# Tuning a nanobody against a YCII-related domain-containing protein

The target is a YCII-related domain-containing protein, and the binder is a nanobody (VHH). All structures and outcomes here are computed rather than measured, with binding predicted from a model's score for the interface.

Target sequence: MKLQMIYKDDESGGEGCPSVYLADNGEFVVQGPQVDEATAGELRNVLPGETAVRISAEVILGAVRRFTAPDTREH

Starting nanobody: QVQLQESGGGLVQAGGSLRLSCAASGQTSSILVMGWFRQAPGKEREFVALIIWASGSTYYADSVQGRFTISRDNAETTVYLQMNSLKPEDTAVYYCAAMTNDNDDDGYLWNYWGQGTQVTVSS

Predicted complex (target, then binder):
Amino acid sequence: MKLQMIYKDDESGGEGCPSVYLADNGEFVVQGPQVDEATAGELRNVLPGETAVRISAEVILGAVRRFTAPDTREH
Amino acid sequence: QVQLQESGGGLVQAGGSLRLSCAASGQTSSILVMGWFRQAPGKEREFVALIIWASGSTYYADSVQGRFTISRDNAETTVYLQMNSLKPEDTAVYYCAAMTNDNDDDGYLWNYWGQGTQVTVSS
């Protein structure tokens, strides 16, 4: 699967850079730190092989904004 | 390289309908997303609608949600914009655009654009 970065968190805070990518199948791939066990316990309908990551609202909203922007140069 | 050609623009009365078409040619297997943008006189170009090519999933700007429908023809690599309940505020040049996976990306997501087609909605 090939990925093109749409948006990344410029203030990664030492836990890497949470990011949103467009995959070559048209899906988004979301990168971020995995949730802890307590937070994982709050999830509903988890299937085998699924996981959850933390990502700020700013990164999600930024990815949507960039995905719909006509002049899409990332800053 | 991908080339995009819009058609179907014109003059229509408020409350009327138009259907825009955008035909893609060239390396069309590289297309990930196709969409429509518009630019009214004196305004910045704005997002209208998009379709994810592989899945057919769609997303719309709030201002057109429920009035416009984007669709595709897989066989001809063509996207359509059905515009219903048109308003004078919809008057703009409409541009087809594509995101692809095979260009030299220098920071642009929407890396191919058509020439535009004029839509004029009279009251």

Numbering runs sequentially along each chain, not by an antibody scheme. Substitutions are always in the binder.

The starting design gathers Val33, Leu50, Ile52 and Met99 around the target's helical Phe67. Its framework residues Phe37, Arg45, Phe47 and Trp113 cover the adjoining target stretch, Thr68 to Pro70. Leu32 in CDR1 rests on target Leu22 and Asp24. In CDR3, Leu109 lies against target Gln4, Ile6 and Arg66, while Gly107, Tyr108 and Trp110 supply hydrogen bonds.

## Variant 1

Gly107→Asp + Tyr108→Gln, both in CDR3, scores about level with the start. Gly107's backbone bond to target Arg66 and Tyr108's bond to target Arg73 give way to backbone bonds with target Thr72 and Arg73. Binder Asp106 takes over at Arg66, so the loop seems to trade one polar network for a comparable one. The start is kept.

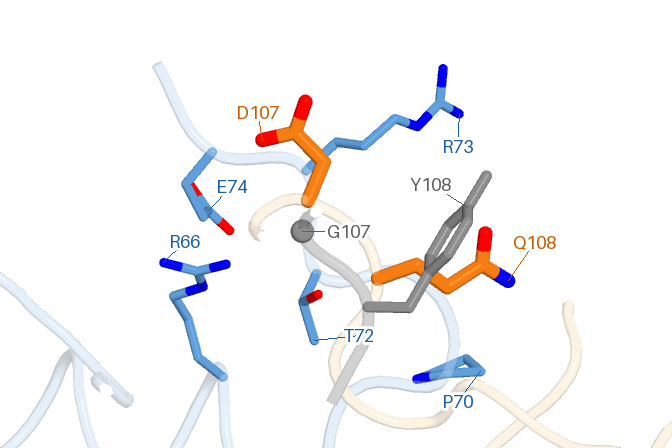
Gly107→Asp + Tyr108→Gln near target Arg66, Thr72 and Arg73, with old side chains gray, new ones orange and target residues blue. Each close-up shows one of several predicted models, with close polar atoms joined by dashes; the text goes by what most predictions agree on, which may be fewer bonds.

## Variant 2

Tyr59→Leu + Gly107→Ser leaves the score essentially unchanged. In CDR2, Leu59 only grazes target Thr68, which tyrosine covered, and Ser107 lacks glycine's bond to target Arg66. Binder Asp106 supplies that bond and Asp105 forms a salt bridge with target Arg73, perhaps offsetting the losses. Neither substitution is adopted.

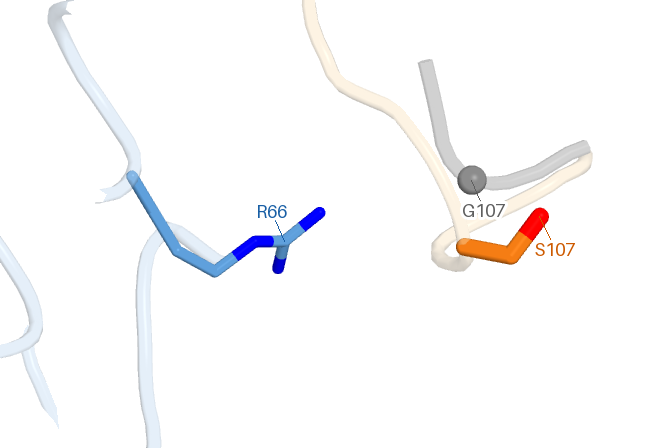
Gly107→Ser beside target Arg66.

## Variant 3

Leu50→Ile + Ala54→Tyr is inferior to the start by the score. These CDR2 positions originally touch target Phe67 and Asn25, respectively. The model cannot place the variant reliably, so its contacts offer no explanation, though either altered branching or a much larger ring could disturb a close fit.

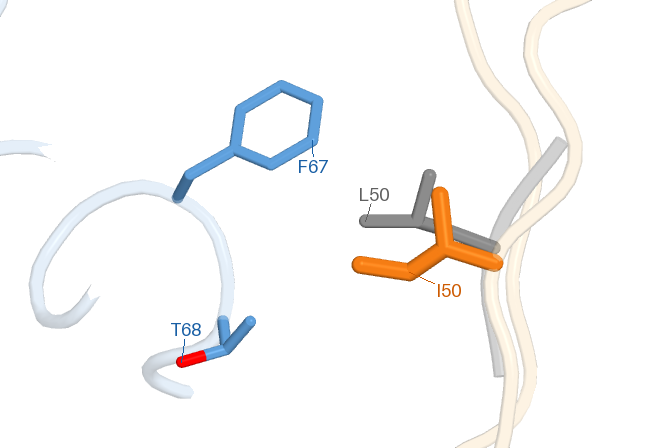
Leu50→Ile near target Phe67 and Thr68.

## Variant 4

With Thr100→Val + Leu109→Phe in CDR3, the score is inferior to the start's. Thr100 only brushes target Gln4, whereas Leu109 fits among target Gln4, Ile6 and Arg66. A rigid ring may suit that space poorly, but the variant's placement is too uncertain to tell.

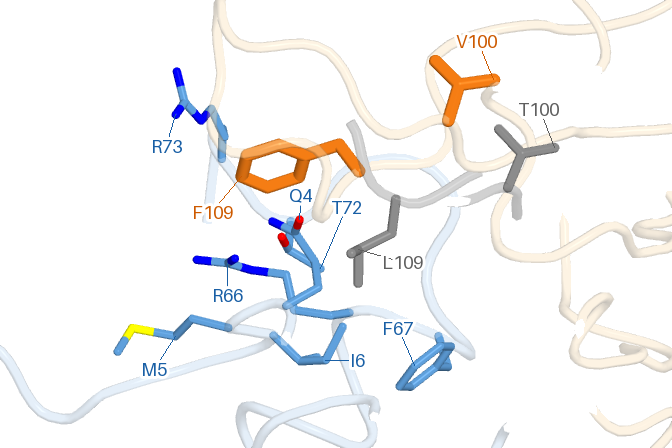
Leu109→Phe + Thr100→Val near target Gln4, Ile6 and Arg66.

## Variant 5

Asn101→Leu + Gly107→Asp is superior by the score and becomes the best design so far. Asn101 hardly reaches target Asp24, but Leu101 lies against target Lys2, whose long hydrocarbon stem can suit a nonpolar neighbor. Asp107 makes only glancing contacts, leaving the target Arg66 bond to Asp106, and binder Leu32 replaces Leu109 at target Gln4. Since Asp107 brought no net gain in variant 1, Leu101 is the likelier contributor, though it is not tested alone.

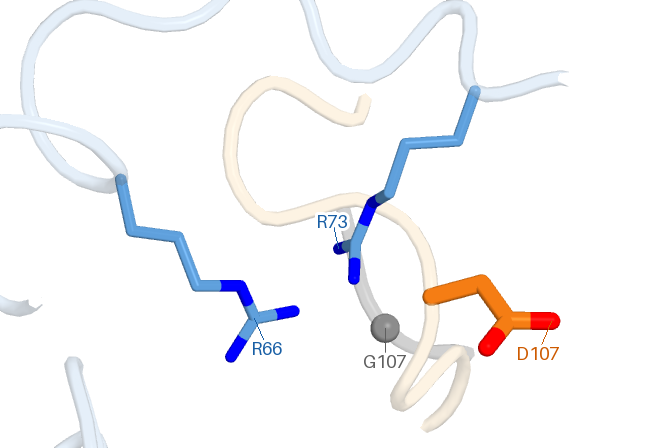
Gly107→Asp near target Arg66 and Arg73.

## Variant 6

Asp107→Trp + Trp110→Val is far inferior to the best design so far. Trp110 had been hydrogen bonding to the backbone of target Phe67 and Ala69, which a valine side chain cannot do, and position 107 acquires considerable bulk. Either could be costly, and no dependable model of the complex emerges to distinguish them.

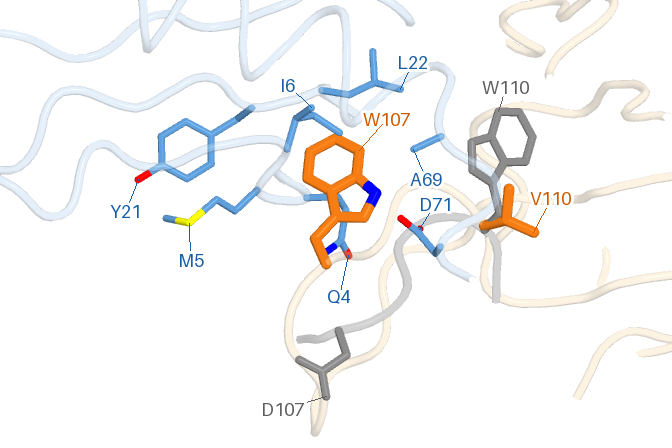
Asp107→Trp + Trp110→Val, laid onto the earlier design's pose, with target Gln4, Ile6, Ala69 and Asp71.

## Variant 7

The score hardly moves with Asp107→Asn + Tyr108→Arg. Asn107 gains backbone bonds to target Thr72 and rests against target Arg73, while Arg108 gives up tyrosine's close contact with target Asp71. A positive charge near that acid looks attractive, yet no salt bridge appears. Variant 5 remains the reference.

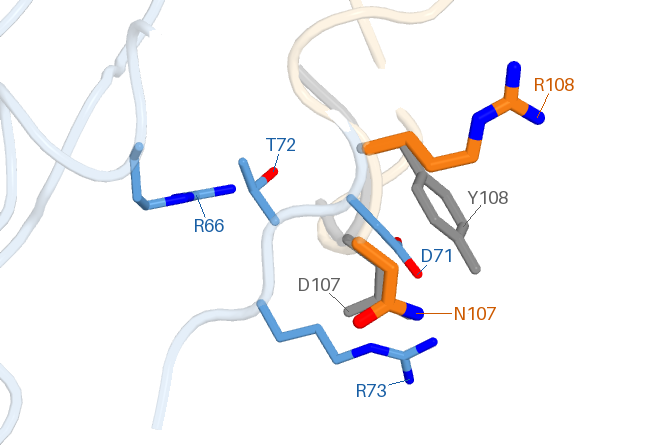
Asp107→Asn + Tyr108→Arg near target Asp71, Thr72 and Arg73.

## Variant 8

Ile52→Gln + Asn103→Arg proves far inferior by the score. In CDR2, Ile52 sits against target Gly26, Phe28 and Phe67, whereas glutamine only bonds to the Gly26 backbone. In CDR3, Arg103 gains contact with target Gln4, but binder Ala54, Leu101 and Leu109 each lose a partner. A polar amide probably suits the aromatic patch poorly, although the arginine may share the blame.

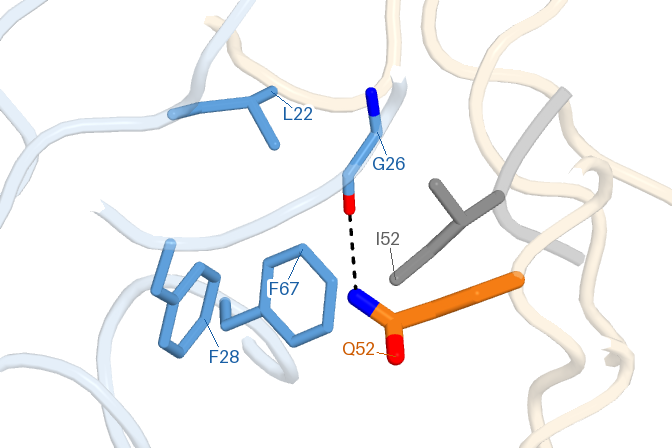
Ile52→Gln among target Leu22, Gly26, Phe28 and Phe67.

## Variant 9

Asp102→Asn + Asp105→Tyr earns a superior score, and both CDR3 substitutions are carried forward. Asp105 had no lasting partner. Tyr105 spreads across target Met5, Tyr7, Lys8 and Arg66, bonding to the Lys8 backbone and, through its own backbone, to Arg66. Asn102 turns a faint touch on target Gln4 into a backbone hydrogen bond. Together they appear to extend the interface along the target's strand, where tyrosine offers both a broad face and a polar tip.

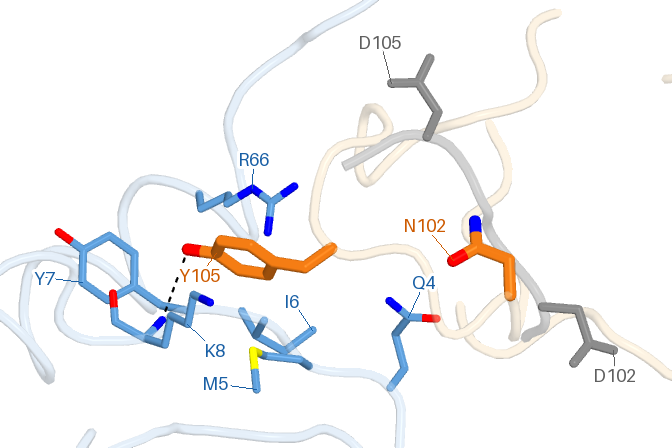
Asp105→Tyr + Asp102→Asn along target Gln4 to Lys8 and Arg66, with the old binder laid onto the new pose.

## Variant 10

Tyr108→Trp + Leu109→Ala is inferior to the new reference. The two positions roughly exchange places: Trp108 leaves target Asp71 for Gln4, Ile6 and Phe67, while Ala109 leaves target Ile6 and Arg66 for Asp71. Binder Ile52 also loses target Phe67. The indole may be an imperfect stand-in for leucine, despite its many contacts.

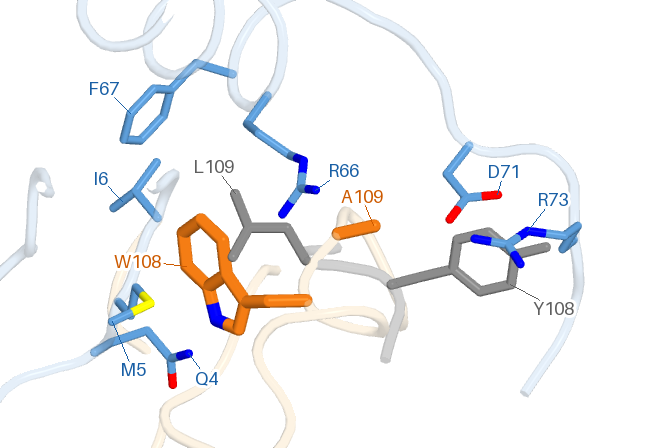
Tyr108→Trp + Leu109→Ala near target Ile6, Arg66, Phe67 and Asp71.

## Variant 11

By the score, Leu32→Val + Met99→Trp is inferior to the best design so far. The shorter Val32 keeps target Leu22 and Asp24 but misses Gln4. Trp99 retains methionine's contact with target Phe67, adds Ile6 and Leu22, and bonds to Gln4. However, binder Tyr105 loses its hold on target Lys8 and its bond to Arg66, suggesting that added bulk at the base of CDR3 unsettles the loop farther along.

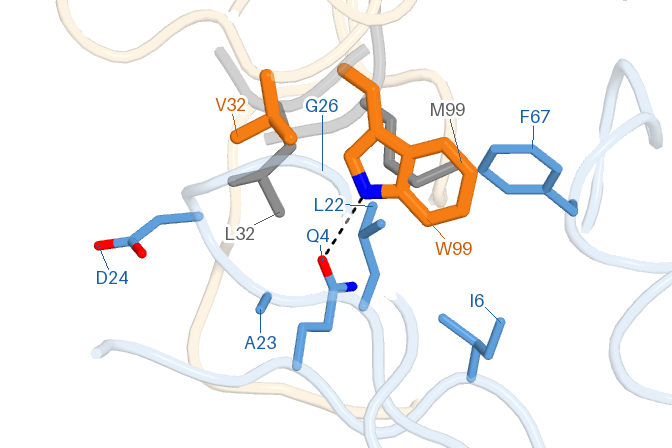
Leu32→Val + Met99→Trp near target Gln4, Ile6, Leu22 and Phe67.

## Variant 12

Tyr105→Asp + Leu109→Pro also gives an inferior score. Pro109 keeps leucine's partners, target Ile6 and Arg66, but Asp105 abandons the strand, pairing with target Arg73 close to the like-charged Asp71. The nanobody settles differently, and its Val33 and Phe37 lose contacts along target Phe67 to Ala69. New salt bridges, including one from binder Asp107 to target Arg66, apparently do not repay the lost packing.

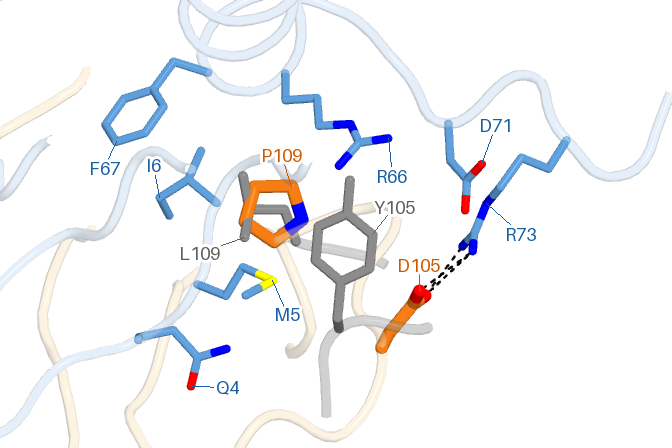
Tyr105→Asp + Leu109→Pro near target Ile6, Arg66, Asp71 and Arg73.

## Variant 13

Tyr105→Phe + Leu109→Val comes out far inferior by the score. Phe105 holds none of tyrosine's contacts, and Val109 keeps target Arg66 but falls short of Ile6. The missing hydroxyl may be what anchors the ring at the target's Lys8 backbone, though the shorter residue at 109 could also release the loop.

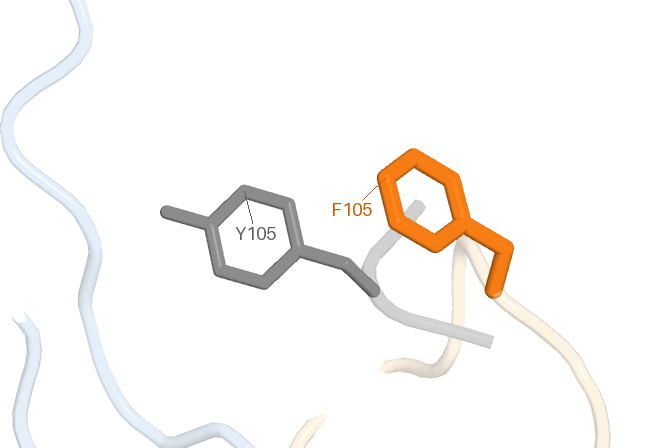
Tyr105→Phe, with the old binder laid onto the new pose and no target residue close enough to draw.

## Variant 14

For Leu101→His + Leu109→Lys, the score is far inferior. His101 keeps target Gln4 but loses Lys2. Lys109 leaves target Ile6 and Arg66 and brings its positive charge near target Arg73. Lost nonpolar contact and charge repulsion are plausible causes, and Variant 9 stays in place.

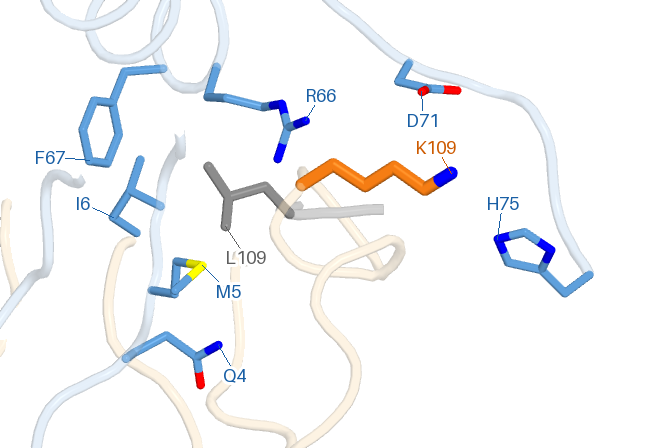
Leu109→Lys near target Ile6, Arg66, Phe67 and Asp71.

## Variant 15

Leu32→Glu + Ser55→Asn is inferior to the best design so far. Leu32's snug contact with target Gln4, Leu22 and Asp24 dwindles to a light touch, as might be expected for a carboxylate facing a leucine and another acid. In CDR2, Asn55 remains as peripheral as serine, skimming the target near Gly26.

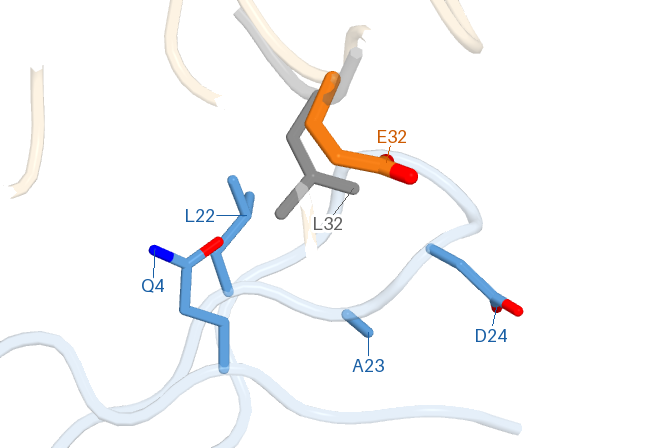
Leu32→Glu near target Gln4, Leu22, Ala23 and Asp24.

## Variant 16

An inferior score follows Leu50→Tyr + Asp107→Tyr. Both positions keep their interactions, Tyr50 with target Phe67 and the Tyr107 backbone with target Arg66. The losses lie nearby, where binder Phe37, Ile52 and Tyr105 lose packing against target Thr68, Phe67 and Arg66, respectively. The larger rings may be displacing their neighbors.

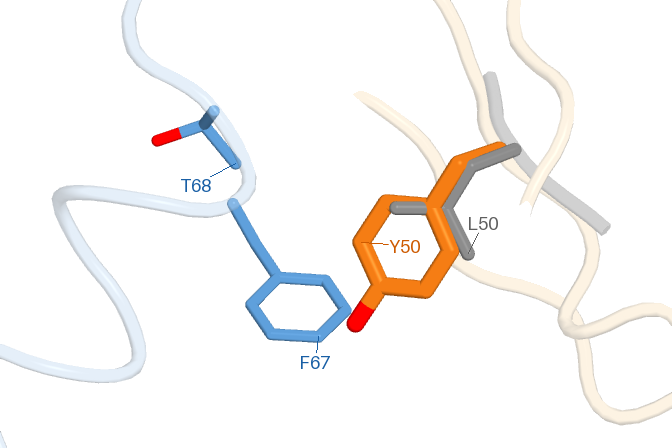
Leu50→Tyr beside target Phe67 and Thr68.

## Variant 17

Ser57→Phe + Tyr108→Asn is superior by the score and becomes the best design so far. Where Tyr108 simply leaned on target Asp71, Asn108 also touches Arg73 and bonds to the Pro70 and Thr72 backbone and the Thr72 side chain. Binder Leu109 regains target Gln4 and adds a backbone bond to Thr72, while Asp107 releases Arg66. A short amide seems well matched to this target loop. Position 57 in CDR2 has no persistent contact before or after, so Asn108 is the likelier source of the gain, though not isolated.

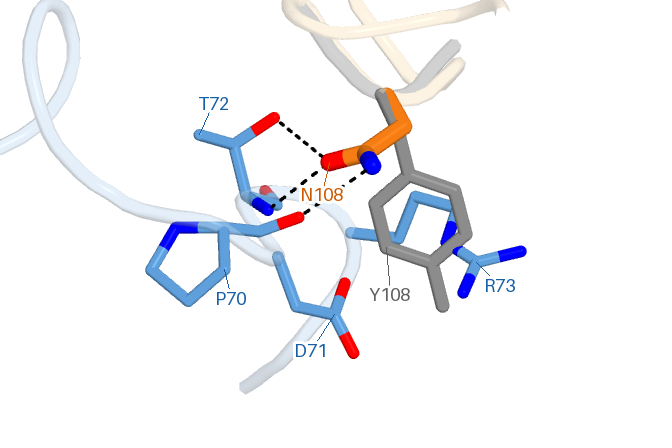
Tyr108→Asn beside target Pro70, Asp71, Thr72 and Arg73.

## Variant 18

Ile52→Val + Met99→Leu scores on a par with that design and is not adopted. Val52 keeps target Gly26 but no longer reaches Phe67, while Leu99 holds Phe67 and adds target Ile6. Both remain aliphatic, which may explain why this patch tolerates them better than it did the variant carrying Gln52.

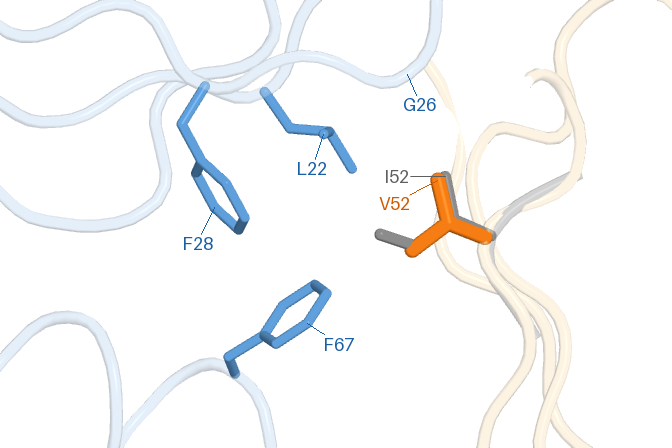
Ile52→Val among target Leu22, Gly26, Phe28 and Phe67.

## Variant 19

Met99→Leu + Tyr105→Asp is far inferior by the score. Leu99 again meets target Ile6 and Phe67, but Asp105 forfeits tyrosine's contacts with target Met5, Tyr7 and Lys8 and scarcely reaches Arg66. Because Leu99 was tolerated in variant 18, losing the tyrosine is the probable cause.

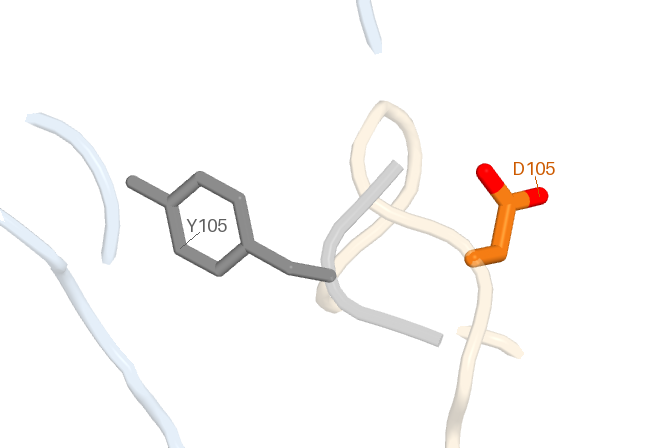
Tyr105→Asp, with the old binder laid onto the new pose and no target residue near enough to show.

## What the predictions favor

The overall best is variant 17, which carries Ser57→Phe + Asn101→Leu + Asp102→Asn + Asp105→Tyr + Gly107→Asp + Tyr108→Asn. Its predicted binding is far superior to the start's, and its interface is modelled with confidence.

Final nanobody: QVQLQESGGGLVQAGGSLRLSCAASGQTSSILVMGWFRQAPGKEREFVALIIWASGFTYYADSVQGRFTISRDNAETTVYLQMNSLKPEDTAVYYCAAMTLNNDYDDNLWNYWGQGTQVTVSS

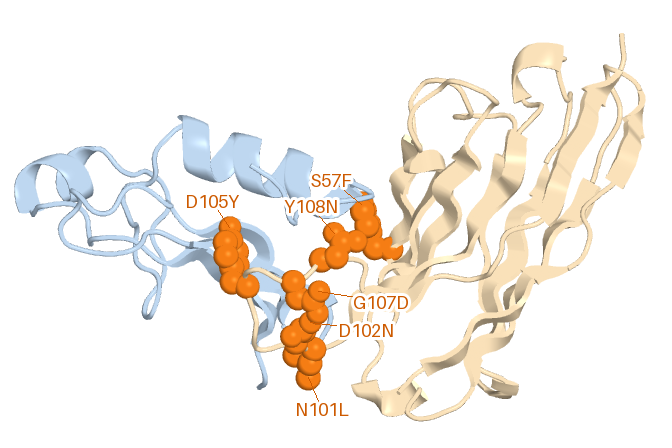
The whole final complex, with the target pale blue, the binder pale orange and side chains that differ from the start as orange spheres.

The predictions favor a nonpolar cradle for target Phe67, built from binder Val33, Leu50, Ile52 and Met99, with the framework covering target Thr68 to Pro70 and Trp110 bonding to the Phe67 backbone. Leucine suits binder position 32 against target Leu22, position 101 against Lys2, and position 109 against Ile6 and Arg66. Every variant replacing Leu109 is inferior, although each carries a second substitution.

Beyond that core, the favored CDR3 has Tyr105 along the target's Met5 to Lys8 strand, Asn102 bonding through backbone to target Gln4, and Asn108 engaging the target's Pro70 to Arg73 loop. Position 107 accepts several small residues.

The predictions argue against polar or charged side chains at binder positions 32, 52 and 109, and against large aromatics at 50, 99 and 107. They also discourage giving up Tyr105 or Trp110. Extra contacts or salt bridges tend not to help when established packing is lost.